The target is the small heat-shock protein Hsp20 from Niallia: MNNKKDKQNWNGNMEDWLKDFFLDPLTTFLDEAEFRIDVFETENYYIIEALLPPCKKEDLNISAENDALTIMVNCLINRNIEKKQRTVSFPFSIDTKEIQAVLNREILEILISKQAVAKSKGKKSIIIK

The starting binder is a nanobody: QVQLVESGGGLAQAGGSLRLSCAASGRLRLNYAMAWFRQPPGKEREFVAAGIWFLGLTYYADSVKGRFTISRDNAKNTVYLQMNSLKPEDTAVYYCAAIQPDRDNPGSLEVYWGQGTQVTVSS

The site has a helical part, rich in hydrophobic residues such as Met14, Trp17, Leu18, Phe21 and Phe22, and a strand running from Ile37 to Glu41 that mixes acidic and hydrophobic side chains. The target's Tyr46, Phe90 and Pro91 offer further packing surface.

All structures and effects on binding here are computed estimates, untested by experiment. Residues are numbered sequentially along each chain, without an antibody numbering scheme. Each variant is made from the incumbent, the best design so far. At first that is the starting nanobody, which cannot be placed reliably on the target.

## Variant 1

Problem: What happens when Y32Q removes an aromatic ring from CDR1 and R103W replaces a positive charge with one in CDR3? Neither old residue has known contacts.

Solution: The pair is predicted to be damaging and is dropped. No reliable pose emerges, so contacts cannot explain why.

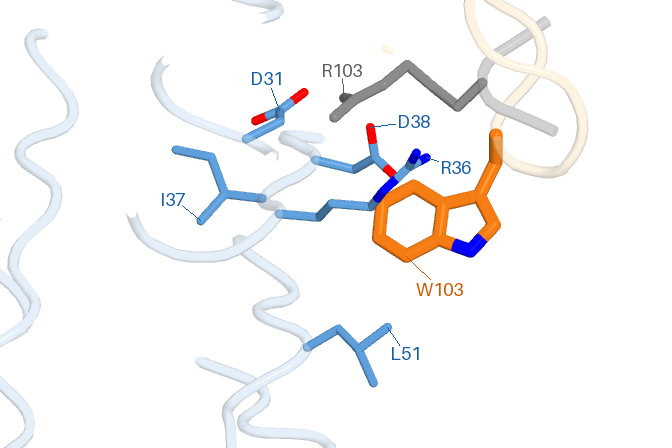
R103W is shown near the target's Asp31, Arg36 and Asp38, with the old side chain gray, the new one orange and target residues blue. Here and below, any dashes link polar atoms that lie close in one sampled model; only those that persist from model to model count as bonds in the text.

## Variant 2

Problem: R29N removes a charge from CDR1, and F54L makes an aromatic CDR2 residue aliphatic. With no contacts to go on, what would you expect?

Solution: Together they are predicted to be damaging, and the incumbent stays. The binder's placement remains uncertain, as does the cause.

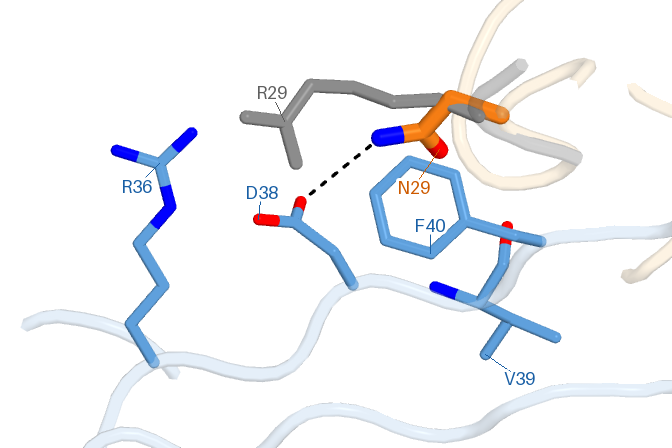
R29N is shown with the target's Arg36, Asp38 and Phe40.

## Variant 3

Problem: L55I moves a side-chain branch in CDR2, while D102R reverses a charge in CDR3. Neither old residue has an established partner. How does the variant fare?

Solution: It is predicted to be tolerated, about level with the incumbent, and is not carried forward. The binder's Ile55 rests against the target's Phe21, a natural hydrophobic pairing, while Arg102 finds no lasting partner. That packing brings no evident overall gain.

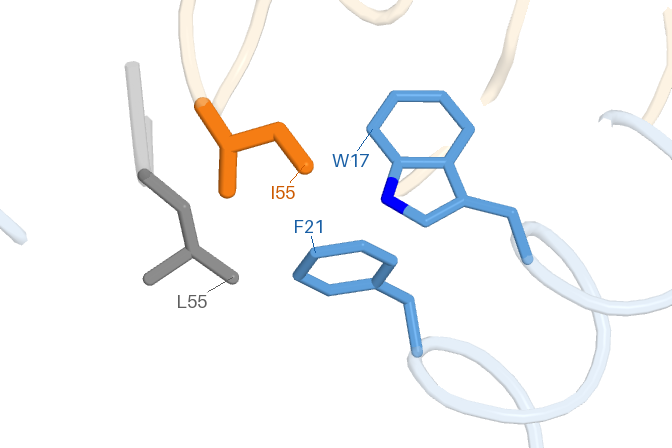
L55I is shown with the target's Trp17 and Phe21.

## Variant 4

Problem: In CDR3, whose contacts are undefined, R103Q removes a charge and L109Y adds a larger, aromatic side chain. What follows?

Solution: The edits are predicted to be damaging and are discarded. There is no dependable structure to show why.

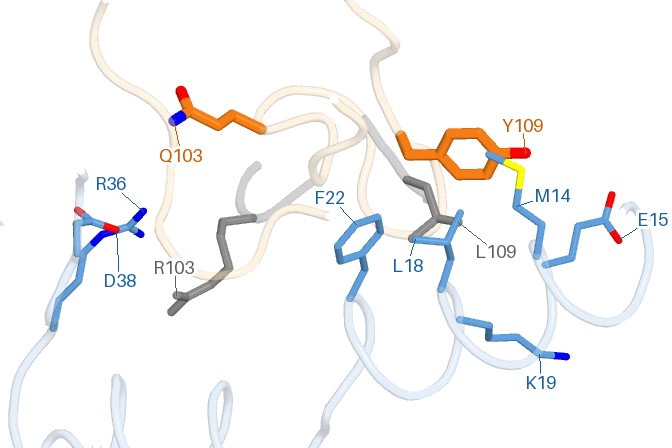
L109Y and R103Q are shown with target residues including Leu18, Phe22, Arg36 and Asp38.

## Variant 5

Problem: G26L replaces a flexible CDR1 glycine and D102L an acidic CDR3 residue, both without known contacts. What does the added hydrophobic surface do?

Solution: The result is predicted to be damaging, with the binder still unplaced. Simply making the loops greasier seems insufficient.

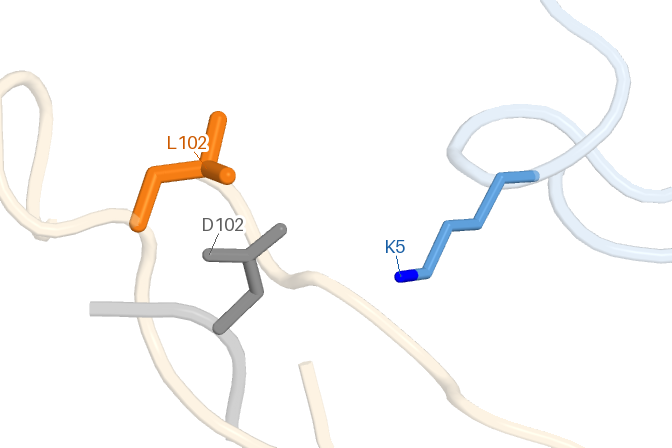
D102L is shown with the target's Lys5.

## Variant 6

Problem: How do polar replacements compare? G26R adds a charge to CDR1, and I52N puts an amide in place of a CDR2 hydrocarbon. The old residues' partners are unknown.

Solution: This variant is also predicted to be damaging. It settles into no clear pose, leaving the reason open.

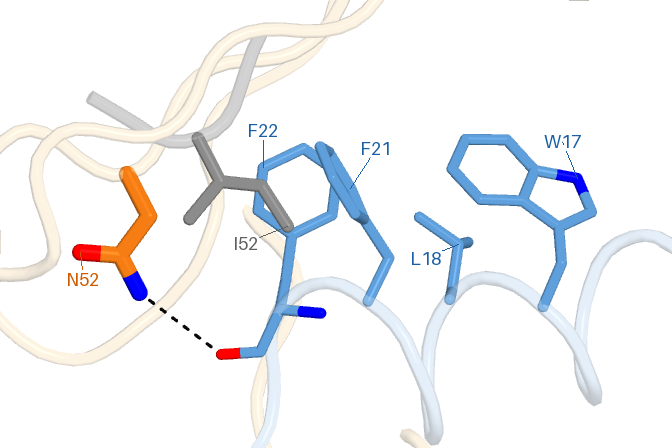
I52N is shown with the target's Trp17, Leu18, Phe21 and Phe22.

## Variant 7

Problem: R27S shortens and neutralizes a CDR1 side chain, and L109I reshapes one in CDR3. Neither has assigned contacts. What is the effect?

Solution: Predicted to be damaging, the pair leaves the starting design as incumbent. The modelled placement is too uncertain to interpret.

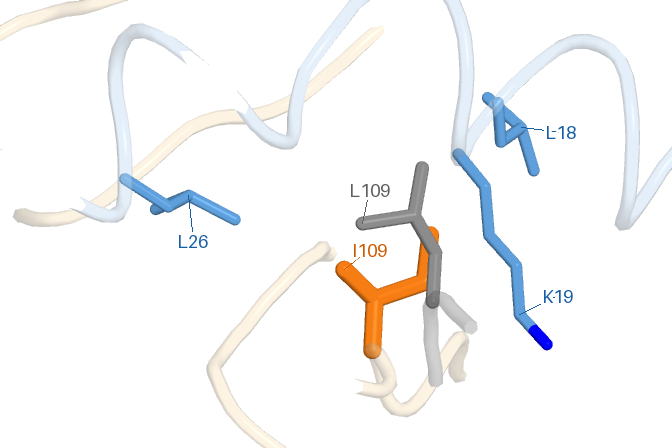
L109I is shown with the target's Leu18, Lys19 and Leu26, the old binder overlaid on the new pose.

## Variant 8

Problem: F54I swaps a CDR2 ring for a branched chain, and P101E replaces a rigid CDR3 proline with an acid. Neither old residue has known contacts. How does the binder respond?

Solution: The pair is predicted to be strongly advantageous, and this variant becomes the incumbent. A defined pose appears, with the binder's Ile54 against the target's Pro91 and its Glu101 against the target's Phe22. Isoleucine may fit the proline ring well, while losing the binder's own proline may let CDR3 take a more suitable shape. Either edit, or both, could be responsible.

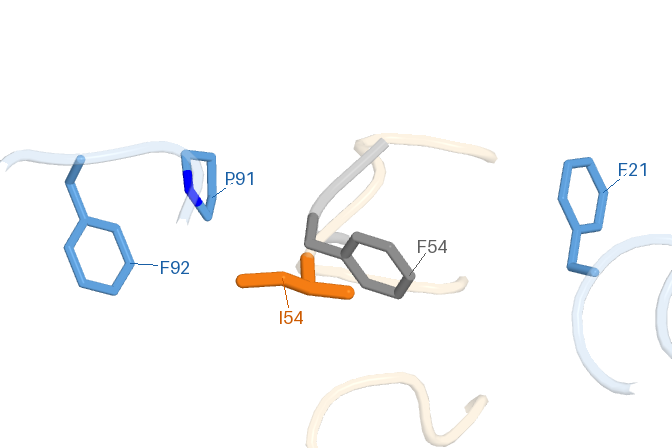
F54I is shown with the target's Phe21, Pro91 and Phe92.

## Variant 9

Problem: Leu28 in CDR1 hydrogen-bonds, backbone to backbone, with the target's Glu41. Ile99 in CDR3 lies against the target's Trp10 and Leu18. What if L28V and I99V each remove a carbon?

Solution: These small edits are predicted to be severely damaging and are rejected. The defined pose is lost. Valine may fall short of the hydrophobic patch at position 99, or alter the backbone's preferred shape at 28.

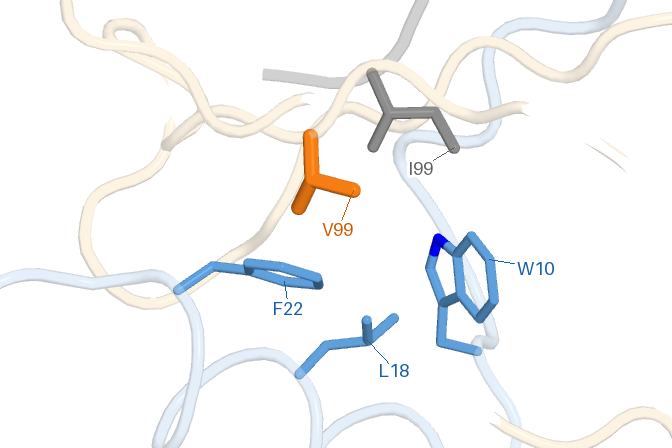
I99V is shown with the target's Trp10, Leu18 and Phe22.

## Variant 10

Problem: L28A trims the CDR1 residue whose backbone pairs with the target's Glu41. Y112W enlarges a CDR3 residue touching the target's Asn3. What do you expect?

Solution: The combination is predicted to be highly damaging, and no reliable pose remains. Alanine can make the same backbone bond, so perhaps the leucine side chain supports the loop, or the tryptophan fits poorly.

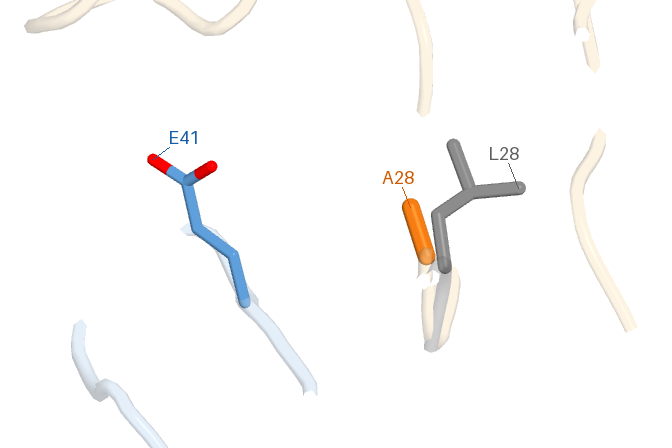
L28A is shown with the target's Glu41.

## Variant 11

Problem: Arg29 in CDR1 forms a salt bridge with the target's Asp38 and lies against its Phe40, near the like charge of its Arg36. The binder's Ile99 meets the target's Trp10 and Leu18. What do R29E and I99T do?

Solution: They are predicted to be very damaging, leaving the binder without a clear placement. Glutamate might suit Arg36 but would probably repel Asp38, and threonine brings a hydroxyl to a hydrophobic patch.

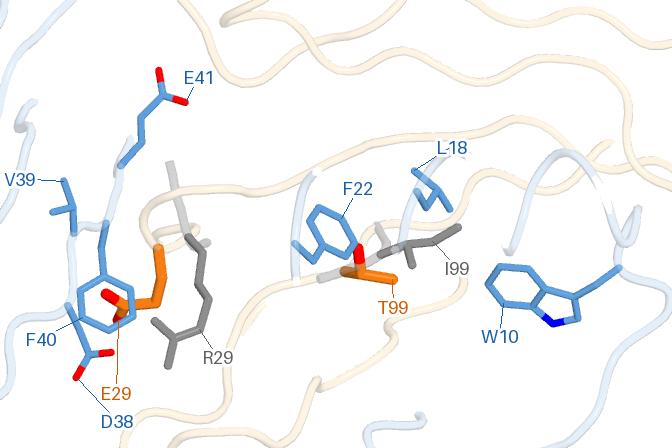
I99T and R29E are overlaid on the earlier design's pose, with target residues including Trp10, Leu18, Asp38 and Phe40.

## Variant 12

Problem: Leu30 in CDR1 pairs its backbone with the target's Val39 and nestles among that residue, Tyr46 and Phe90. Glu101 in CDR3 touches the target's Phe22. What happens when L30E adds a charge and E101Q removes one?

Solution: The exchange is predicted to be severely damaging, and the pose becomes uncertain. Burying a charge among hydrophobic residues is a likely cause, though E101Q may contribute.

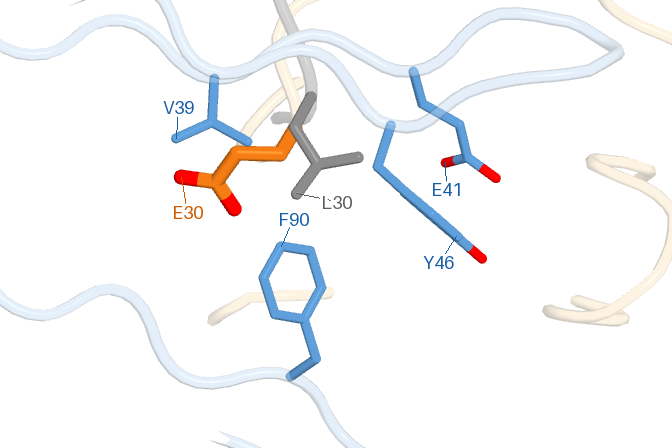
L30E is shown with the target's Val39, Glu41, Tyr46 and Phe90.

## Variant 13

Problem: R29K keeps the positive charge of the CDR1 residue that meets the target's Asp38 and Phe40. Y112N shrinks the CDR3 residue beside the target's Asn3. How does this pair fare?

Solution: It is predicted to be highly damaging, with no dependable pose. Lysine lacks arginine's flat guanidinium group, which may serve both the acid and the ring. Losing the tyrosine could also explain the result.

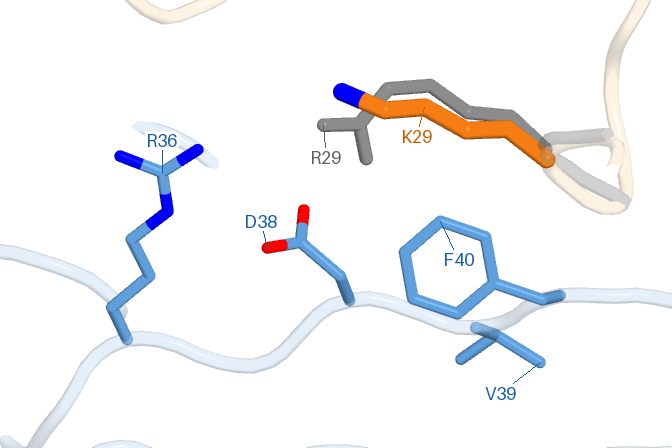
R29K is shown with the target's Arg36, Asp38 and Phe40.

## Variant 14

Problem: In CDR3, Gln100 only grazes the target's Phe22, and Gly107 brushes the target's Lys19 and Leu23. What comes of making both acidic with Q100E and G107D?

Solution: The variant is predicted to be advantageous and becomes the incumbent. Glu100 still only grazes Phe22, while Asp107 gains a backbone hydrogen bond to Lys19. That bond, and a negative charge near the lysine, may steady the loop, although neither edit is tested alone.

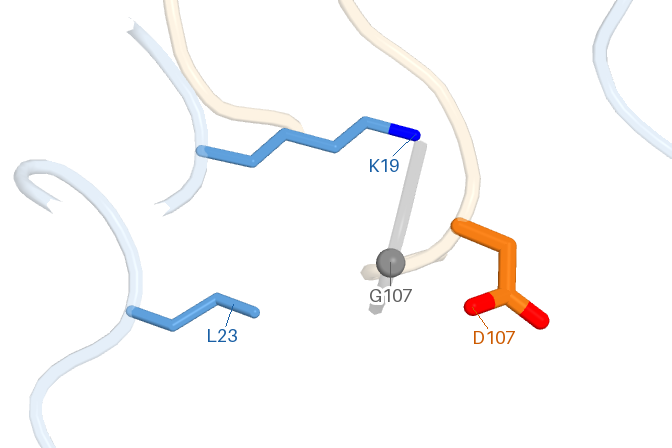
G107D is shown with the target's Lys19 and Leu23.

## Variant 15

Problem: L30V shortens the CDR1 leucine set among the target's Val39, Tyr46 and Phe90. L57N puts an amide where a CDR2 leucine covers the target's Trp17 and Phe21. What results?

Solution: These edits are predicted to be very damaging, and the binder can no longer be placed reliably. They probably remove hydrophobic packing from the strand and helical regions at once.

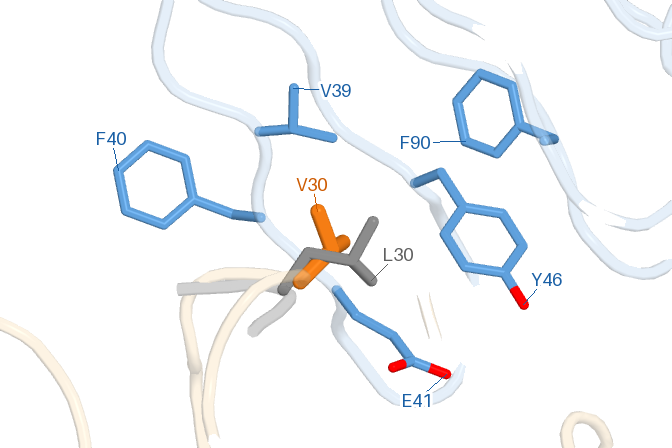
L30V is shown with the target's Val39, Tyr46 and Phe90.

## Variant 16

Problem: What if L30V, at the same contact with the target's Val39, Tyr46 and Phe90, comes with M34T? Met34, also in CDR1, has no consistent contact with the target.

Solution: This pairing is predicted to be severely damaging, although a pose survives. Val30 keeps the backbone bond and its packing with Val39 and Tyr46 but misses Phe90. The binder's Arg27 also loses the target's Thr42, and its Trp53 loses the target's Glu41. Valine may be too short, or Thr34 may shift the loops from within.

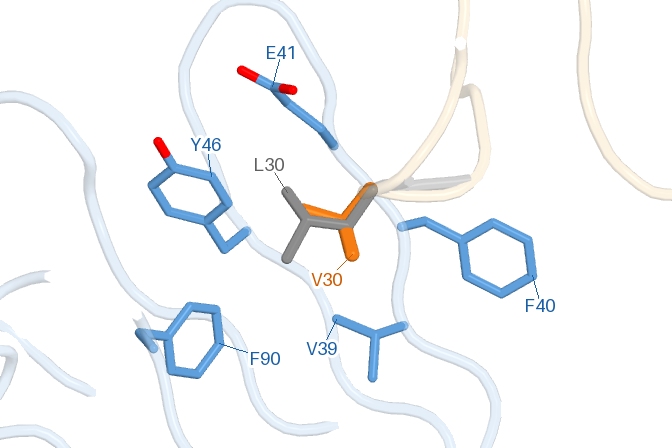
L30V is shown beside the target's Val39, Phe40, Glu41, Tyr46 and Phe90.

## Variant 17

Problem: Asn31 in CDR1 leans on the target's Phe22, which Glu100 in CDR3 just reaches. What happens when N31S shrinks one and E100Y makes the other aromatic?

Solution: The outcome is predicted to be highly damaging, with no clear pose. Serine may give up useful packing, or tyrosine may crowd the space around Phe22.

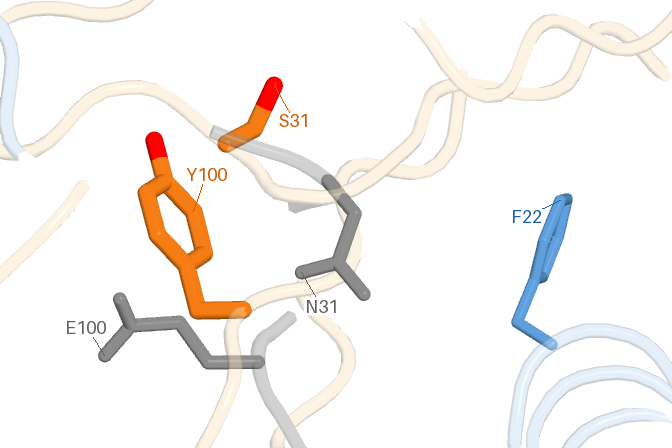
N31S and E100Y are shown with the target's Phe22.

## Variant 18

Problem: Trp53 in CDR2 hydrogen-bonds to the target's Glu41 and lies against both it and Tyr46. How does W53F fare alongside L30V, which shortens the CDR1 residue touching the target's Val39, Tyr46 and Phe90?

Solution: The pair is predicted to be very damaging, so the incumbent stays. Val30 retains Val39 and Tyr46 and picks up the target's Phe40 and Glu41, but again misses Phe90. Phe53, which lacks tryptophan's hydrogen-bond donor, makes no stable contact. The binder's Phe37, Ile52 and Leu57 also lose the target's Met14, Leu18 and Trp17, respectively, suggesting that the whole binder shifts.

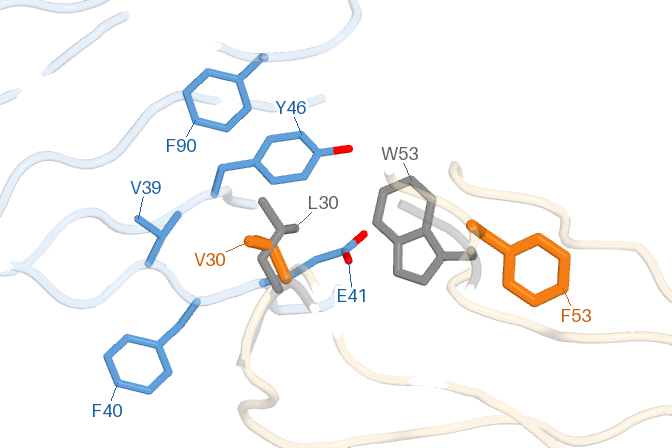
L30V and W53F are shown with the target's Val39, Glu41, Tyr46 and Phe90.

## The resulting design

The best design is variant 14, carrying F54I, Q100E, P101E and G107D: QVQLVESGGGLAQAGGSLRLSCAASGRLRLNYAMAWFRQPPGKEREFVAAGIWILGLTYYADSVKGRFTISRDNAKNTVYLQMNSLKPEDTAVYYCAAIEEDRDNPDSLEVYWGQGTQVTVSS

Together, these edits are predicted to be strongly advantageous over the start, though confidence in the modelled interface is only moderate.

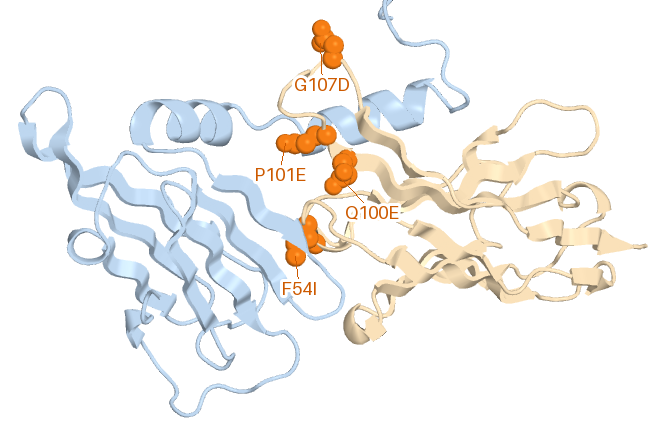
The final complex is shown with the target pale blue, the binder pale orange and the side chains that differ from the start as orange spheres.

Along the target's strand, the predictions favor a CDR1 whose Leu28 and Leu30 pair backbones with the target's Glu41 and Val39. Binder position 30 appears to need a hydrophobic side chain long enough to reach the target's Phe90. The target's acids are met by the binder's arginines: Glu49 by Arg27, Asp38 by Arg29 and Arg103, Asp31 by Arg103, and Glu41 by framework Arg72. The binder's Trp53 adds both a broad ring and a hydrogen bond there.

Against the helical region, the predictions favor hydrophobic side chains, supplied by the binder's Ile52, Leu55, Leu57, Tyr59, Ile99 and Leu109, with framework Phe37 and Phe47. They also favor Ile54 against the target's Pro91, together with a CDR3 that places Glu101 by the target's Phe22 and Asp107 by its Lys19.

Because every edit comes in a pair, these preferences are inferences. On that evidence, the predictions favor keeping the binder's Arg29 and Trp53 and avoiding shorter or more polar side chains at positions 28, 30, 57 and 99, even when the edit looks conservative.